The target is a PqqD family protein from the Terrabacteria group, and the sequence shown may be just one domain of it. Its binding site spans several strands and neighbouring loops, mixing tyrosines and leucines with charged side chains.

Target sequence: MIASKTVYKFANNILKRFETGYDSGTYYLYNVTDDVLWAGNYSCKLLLDLLDGEKNTGELKEEFKNILQIDDINAINHSVDVILQELIQKGMIVEV

The starting design, a 76-residue minibinder: SKQQRQRARAVLAVLRLEGIVNAAAAAKSQKEKKRILKRAKKVLNKARKVLEENNASQVDYLVDGLERLKDEIKAS

All structures and binding effects here are computed rather than measured, so they may be mistaken. Each candidate changes the binder and is compared with the baseline, the best design so far.

## Positions 11 and 58

Binder V11 rests against target E19 and Y28, while Q58, in a loop, grazes target E19 and T20. Does V11R/Q58N improve predicted binding over the baseline? No, it declines sharply. No reliable pose emerges. Arginine may be too long for the valine's place, but the two changes cannot be separated.

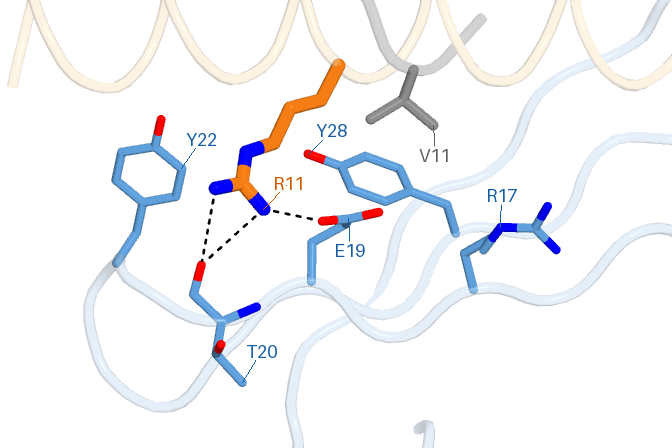
V11R near target R17, E19 and Y28, with the old side chain gray, the new one orange and target residues blue. The close-ups each come from a single predicted structure, whose polar contacts are dashed; the text follows the consensus of the predictions, so the two can differ.

## Positions 8 and 11

In the binder's first helix, A8 lies against target Y28, which V11 also touches along with E19. Is predicted binding preserved, improved or reduced following A8F/V11R? Greatly reduced. Again the binder has no convincing placement. Two large side chains could crowd the target tyrosine, although V11R, common to both candidates, might suffice alone.

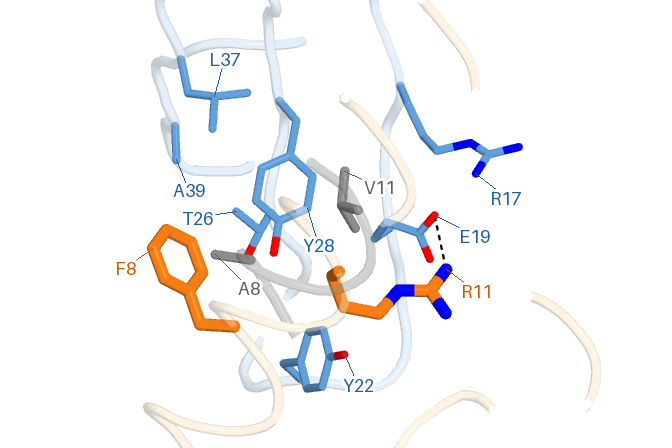
A8F/V11R near target E19, Y28 and L37.

## Positions 19 and 65

Binder G19 just brushes target L15 and V32, and G65, in the third helix, makes no lasting contact. Does modelled binding survive G19A/G65E intact? Yes, and it improves greatly, making this the baseline. A19 now sits against target V32, while E65 has no steady partner in this model. Replacing flexible glycines may stabilize both helices, and the added methyl suits a nonpolar neighbour, but neither change can claim the credit alone.

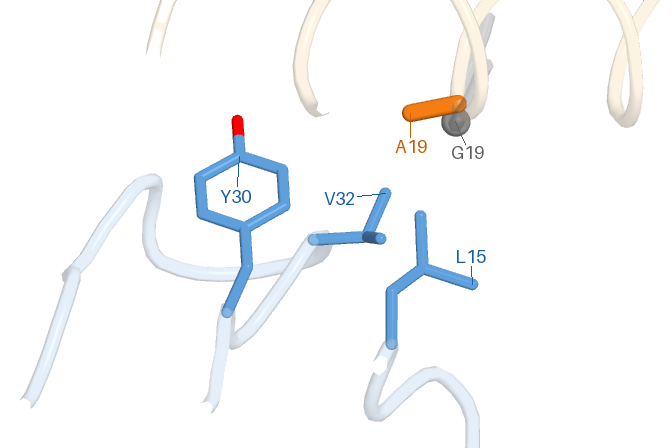
G19A beside target L15, Y30 and V32.

## Position 16

Binder R16 lies on target Y30 and forms a salt bridge with D35. Is R16N expected to make the binder bind better? No, far worse, and the pose becomes uncertain. Asparagine is short and neutral, so it probably can neither cover the ring nor replace the charge pairing.

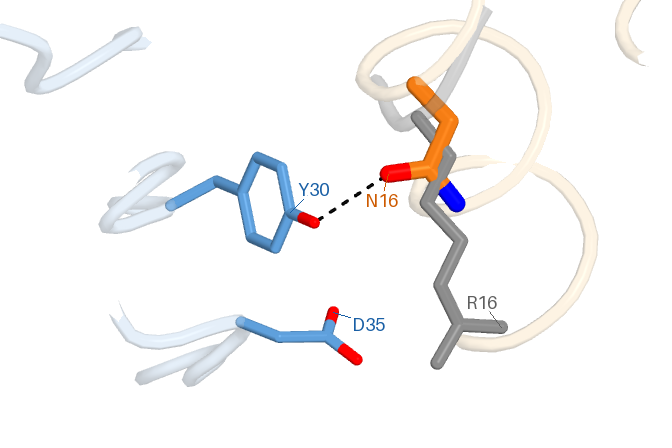
R16N with target Y30 and D35.

## Positions 15 and 18

Binder L15 nestles among target L15, R17 and Y30, and binder E18 also touches target L15. Does L15Y/E18Q weaken or strengthen the predicted association? It weakens it greatly. Y15 contacts target R17, Y28, Y30 and L37 and hydrogen bonds to E19, but leaves target L15, which Q18 still touches. Binder V11 also reaches target L37. A wider reach need not mean a better fit, and the bulky, polar ring may suit this spot poorly.

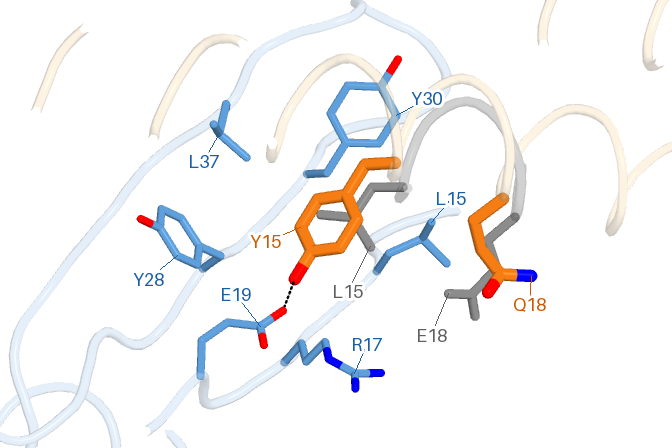
L15Y/E18Q among target L15, R17, E19, Y28, Y30 and L37.

## Positions 15 and 18 again

Take the same binder pair, both touching target L15, with the leucine also on target R17 and Y30. Is L15I/E18L predicted to bind worse than the baseline? Yes, far worse, with no dependable pose. Isoleucine matches leucine in size but branches nearer the backbone, so shape may matter here, though E18L could contribute.

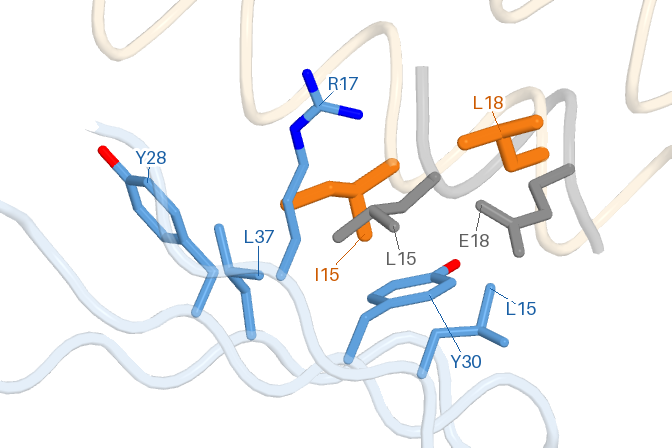
L15I/E18L near target L15, R17 and Y30.

## Position 59

V59 sits in a binder loop without a consistent target contact. Compared with the baseline, does V59F improve computed binding? Yes, it does, and the change is kept. F59 reaches target E19, and target R17 trades its contact with binder L15 for one with L62. The larger ring plausibly spans a gap that valine cannot.

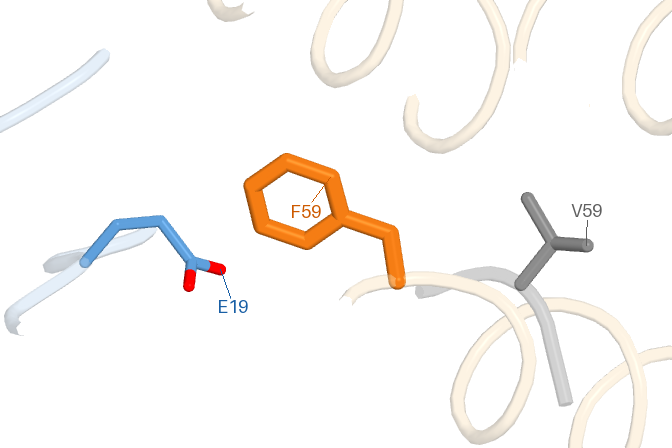
V59F near target E19, with the old binder laid onto the new pose.

## Positions 7 and 76

Binder R7 leans on target Y22, and the terminal S76 has no regular partner. Does R7A/S76Q preserve, improve or reduce predicted binding? It roughly preserves it, and the baseline stays. A7 only skims target Y28, and Q76 remains unengaged. In this design, the arginine's contact seems to be worth little.

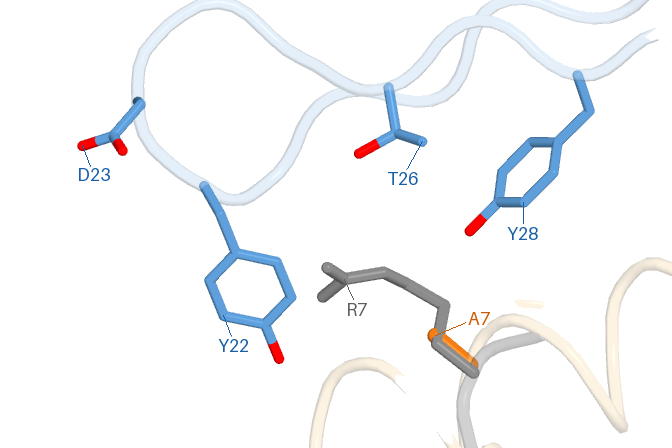
R7A near target Y22, D23, T26 and Y28.

## Positions 9 and 20

Neither R9 nor I20, both in the binder's first helix, holds a contact with the target. Does predicted binding come through R9F/I20A intact? Yes, and it improves, so both changes are carried forward.

Neither new residue engages the target. Instead, binder R7 now lies against target E19 and hydrogen bonds to T26 and the T20 backbone, while binder E18, F59 and L62 lose their packing on target L15, E19 and R17, respectively. The effect looks indirect, perhaps a shift in how the helices sit.

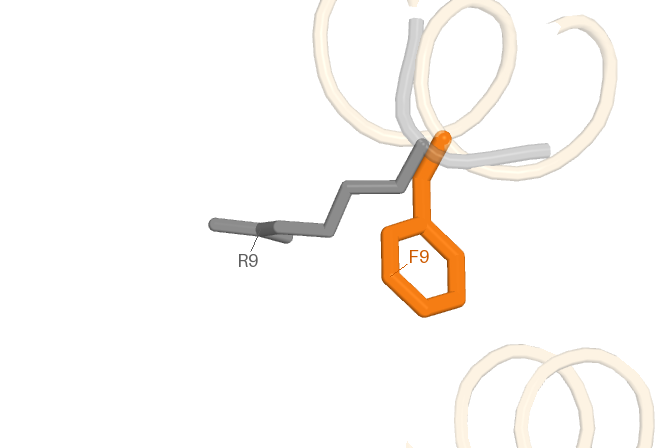
R9F, with no target residue close enough to be drawn.

## Positions 18 and 19

In the new baseline, binder E18 forms a salt bridge with target R17, and A19 touches target V32. Does E18R/A19Q make the modelled binding better? No, it gets worse. R18 merely grazes target L15 and K16, while Q19 keeps the V32 contact. Binder R16 slips off target Y30, although the backbone of binder Q4 gains a hydrogen bond to target Y22. Repulsion from target R17 or crowding by the glutamine could be responsible.

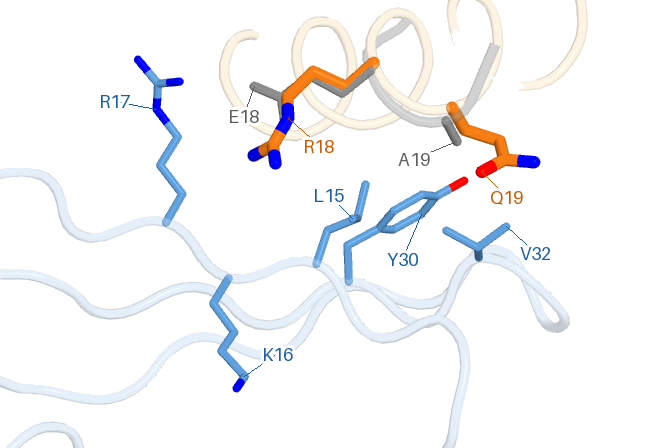
E18R/A19Q near target L15, K16, R17 and V32.

## Positions 11 and 16

Binder V11 covers target E19 and Y28, and R16 engages target Y30 and D35. Is V11A/R16A expected to weaken or strengthen the association? It weakens it severely, leaving no trustworthy pose. Alanine probably leaves gaps at both places. Since R16N alone is so costly, this says little about V11A itself.

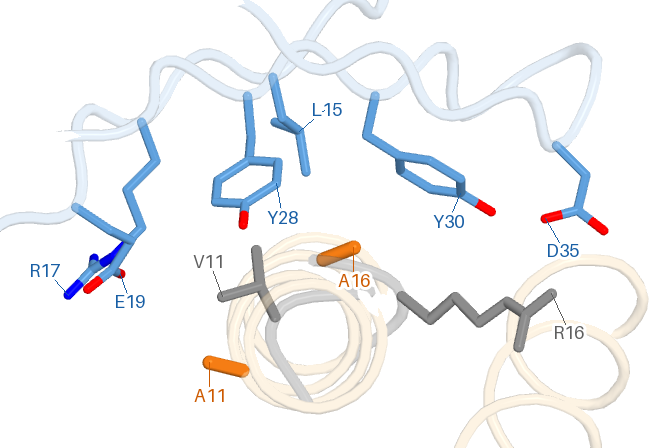
V11A/R16A near target E19, Y28, Y30 and D35.

## Position 65

Binder E65 now has a salt bridge to target R17. Is E65D worse than the baseline in predicted binding? Yes, it is. D65 keeps the bridge, and the backbones of binder Q3 and Q4 gain hydrogen bonds to target Y22, so the contacts do not explain the drop. Aspartate's shorter reach or weaker preference for helices might.

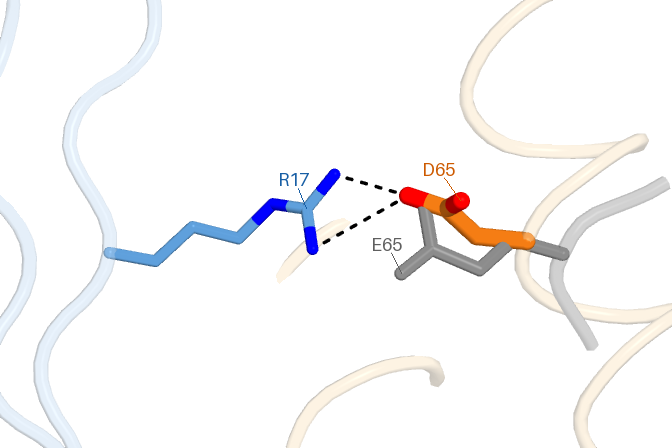
E65D with target R17.

## Positions 7 and 59

By now binder R7 touches target E19, pairs with D23, and hydrogen bonds to T26, Y28 and the T20 backbone. Binder F59 rests on target Y22. Does R7Y/F59L improve on the baseline's predicted binding? No, it declines. Y7 touches target E19 and Y22 and hydrogen bonds to E19 and the G21 backbone. L59 loses its hold, binder Y61 stops packing on target E19, and binder L15 regains target R17. Given the V59F result, losing that ring is a plausible cause, though R7Y may share the blame.

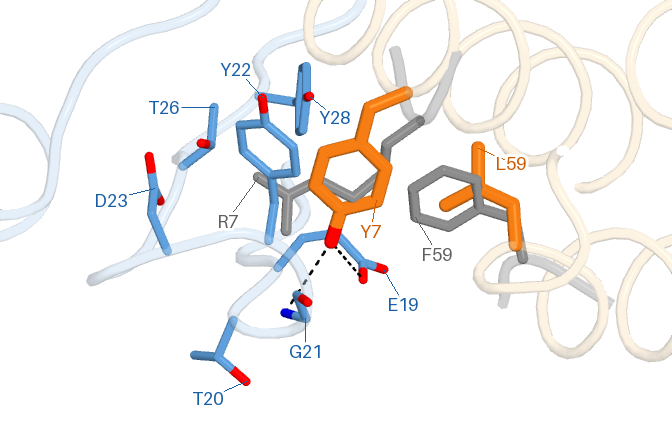
R7Y/F59L near target E19, G21, Y22, D23 and Y28.

## Position 11

Return to binder V11, seated on target E19 and Y28. Is computed binding preserved, improved or reduced by V11Q? Reduced. Q11 hydrogen bonds to target R17 and E19 and lies against R17 and Y28. Binder V14 and L15 also meet target R17, while binder R7 swaps its hydrogen bonds to target T20, T26 and Y28 for a salt bridge with E19. The new polar contacts apparently cannot replace valine's compact fit.

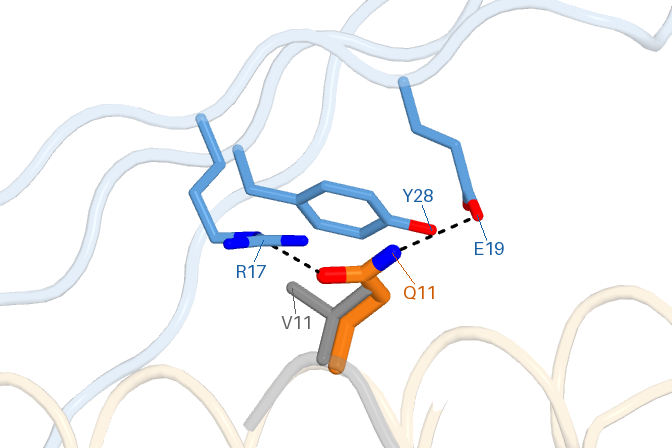
V11Q with target R17, E19 and Y28.

## Position 12

Binder L12 lies across target Y30 and L37. Does predicted binding survive L12V intact? No, it weakens greatly. V12 touches the same two residues, so the contacts alone give no explanation. Being one carbon shorter, valine may fill this hydrophobic patch less snugly.

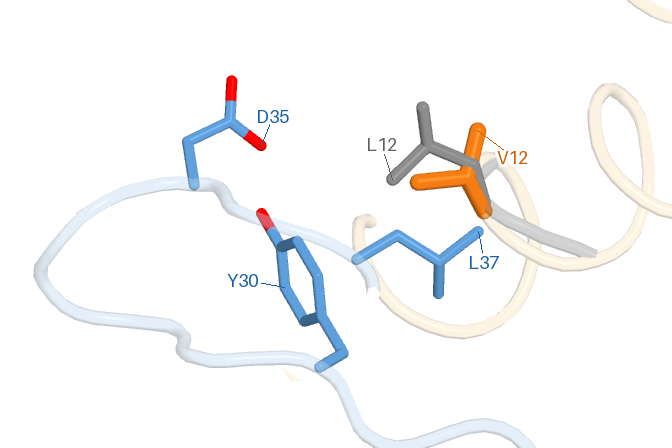
L12V near target Y30, D35 and L37.

## A ring at position 11

Consider another replacement for binder V11, the neighbour of target E19 and Y28. Is V11F predicted to bind the target better? No, far worse. F11 keeps both contacts and adds target R17, but binder R7 loses its grip on target E19, T20 and T26. With glutamine also faring poorly, the likely issue is limited room.

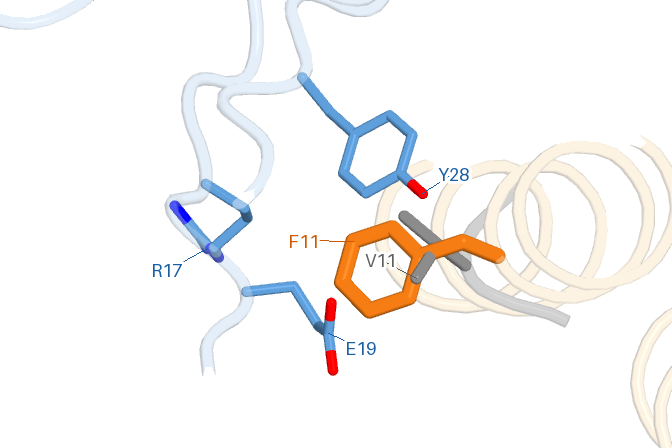
V11F with target R17, E19 and Y28.

## Positions 11 and 65

Binder V11 contacts target E19 and Y28, while E65 pairs with target R17. Does V11I/E65S weaken or strengthen the modelled association? It weakens it greatly. I11 keeps valine's partners, but S65 hardly reaches target R17. Binder R7 again lets go of target E19, T20 and T26, and binder E18 settles on target L15. Either the extra bulk or the missing salt bridge could explain the loss.

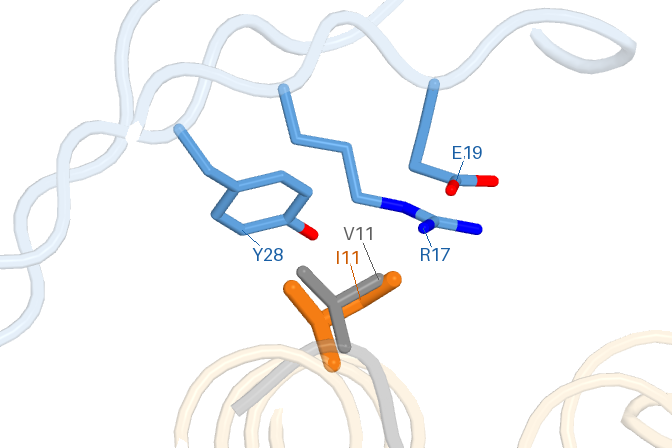
V11I with target R17, E19 and Y28.

## Positions 18 and 76

Binder E18 also pairs with target R17, whereas S76 has no stable contact. Is E18Q/S76Q expected to bind worse than the baseline? No, they are comparable, and the baseline stands. Q18 rests on target L15, Q76 stays free, and the backbone of binder Q3 hydrogen bonds to target Y22. This salt bridge seems dispensable, which points to L15Y as the main problem in L15Y/E18Q.

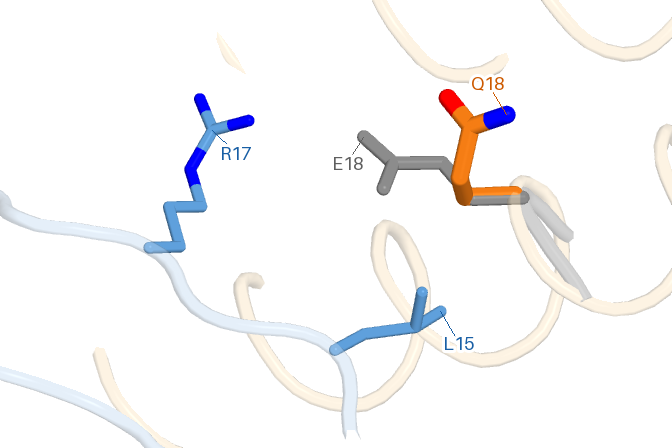
E18Q with target L15 and R17.

## Positions 14 and 18

Binder V14 lightly touches target R17, the salt-bridge partner of binder E18. Does V14Q/E18V improve predicted binding over the baseline? No, it is on a par, and neither change is kept. Q14 lies against target R17 and hydrogen bonds to it, while V18 touches target L15. Binder R7 loses target E19, T20 and T26 here too, so that loss alone probably does not explain the results at position 11.

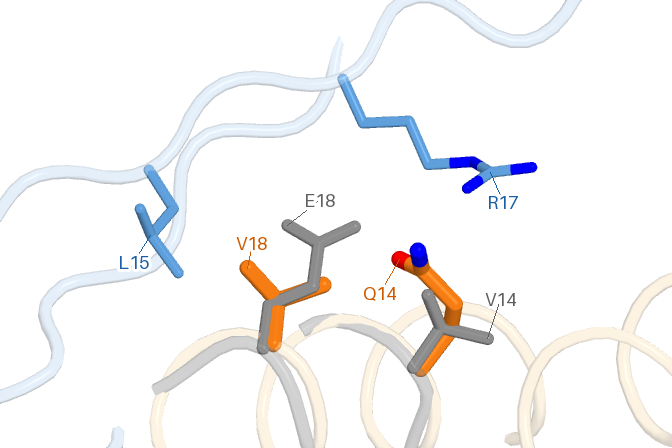
V14Q/E18V with target L15 and R17.

## What the target wants

The best design is R9F/G19A/I20A/V59F/G65E, predicted to bind far better than the start, with a confidently modelled interface.

Its sequence: SKQQRQRAFAVLAVLRLEAAVNAAAAAKSQKEKKRILKRAKKVLNKARKVLEENNASQFDYLVDELERLKDEIKAS

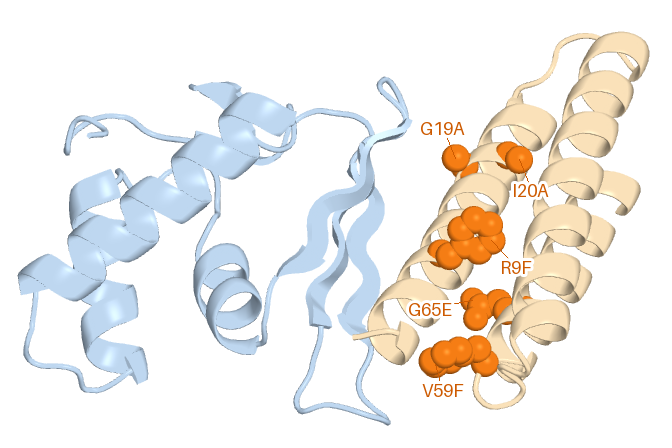
The final complex, with the target pale blue, the binder pale orange and side chains that differ from the start as orange spheres.

The predictions favor a closely fitted first helix. The binder needs compact V11 against target E19 and Y28, L12 across target Y30 and L37, L15 against target L15 and Y30, and R16 covering target Y30 while pairing with D35. The evidence is cleanest at positions 11, 12 and 16, each tested alone.

Around that core, they favor an aromatic ring at binder position 59 near target Y22 and glutamate at 65 facing target R17. A19 against target V32 and the indirect F9/A20 pair are supported only by combined changes. Binder R7 makes many polar contacts of uncertain worth, and position 18 tolerates glutamine or valine in the combinations tried.

The models argue against enlarging position 11, shortening 12, 16 or 65, or reshaping the leucine at 15, even when the replacement keeps its contacts or adds new ones.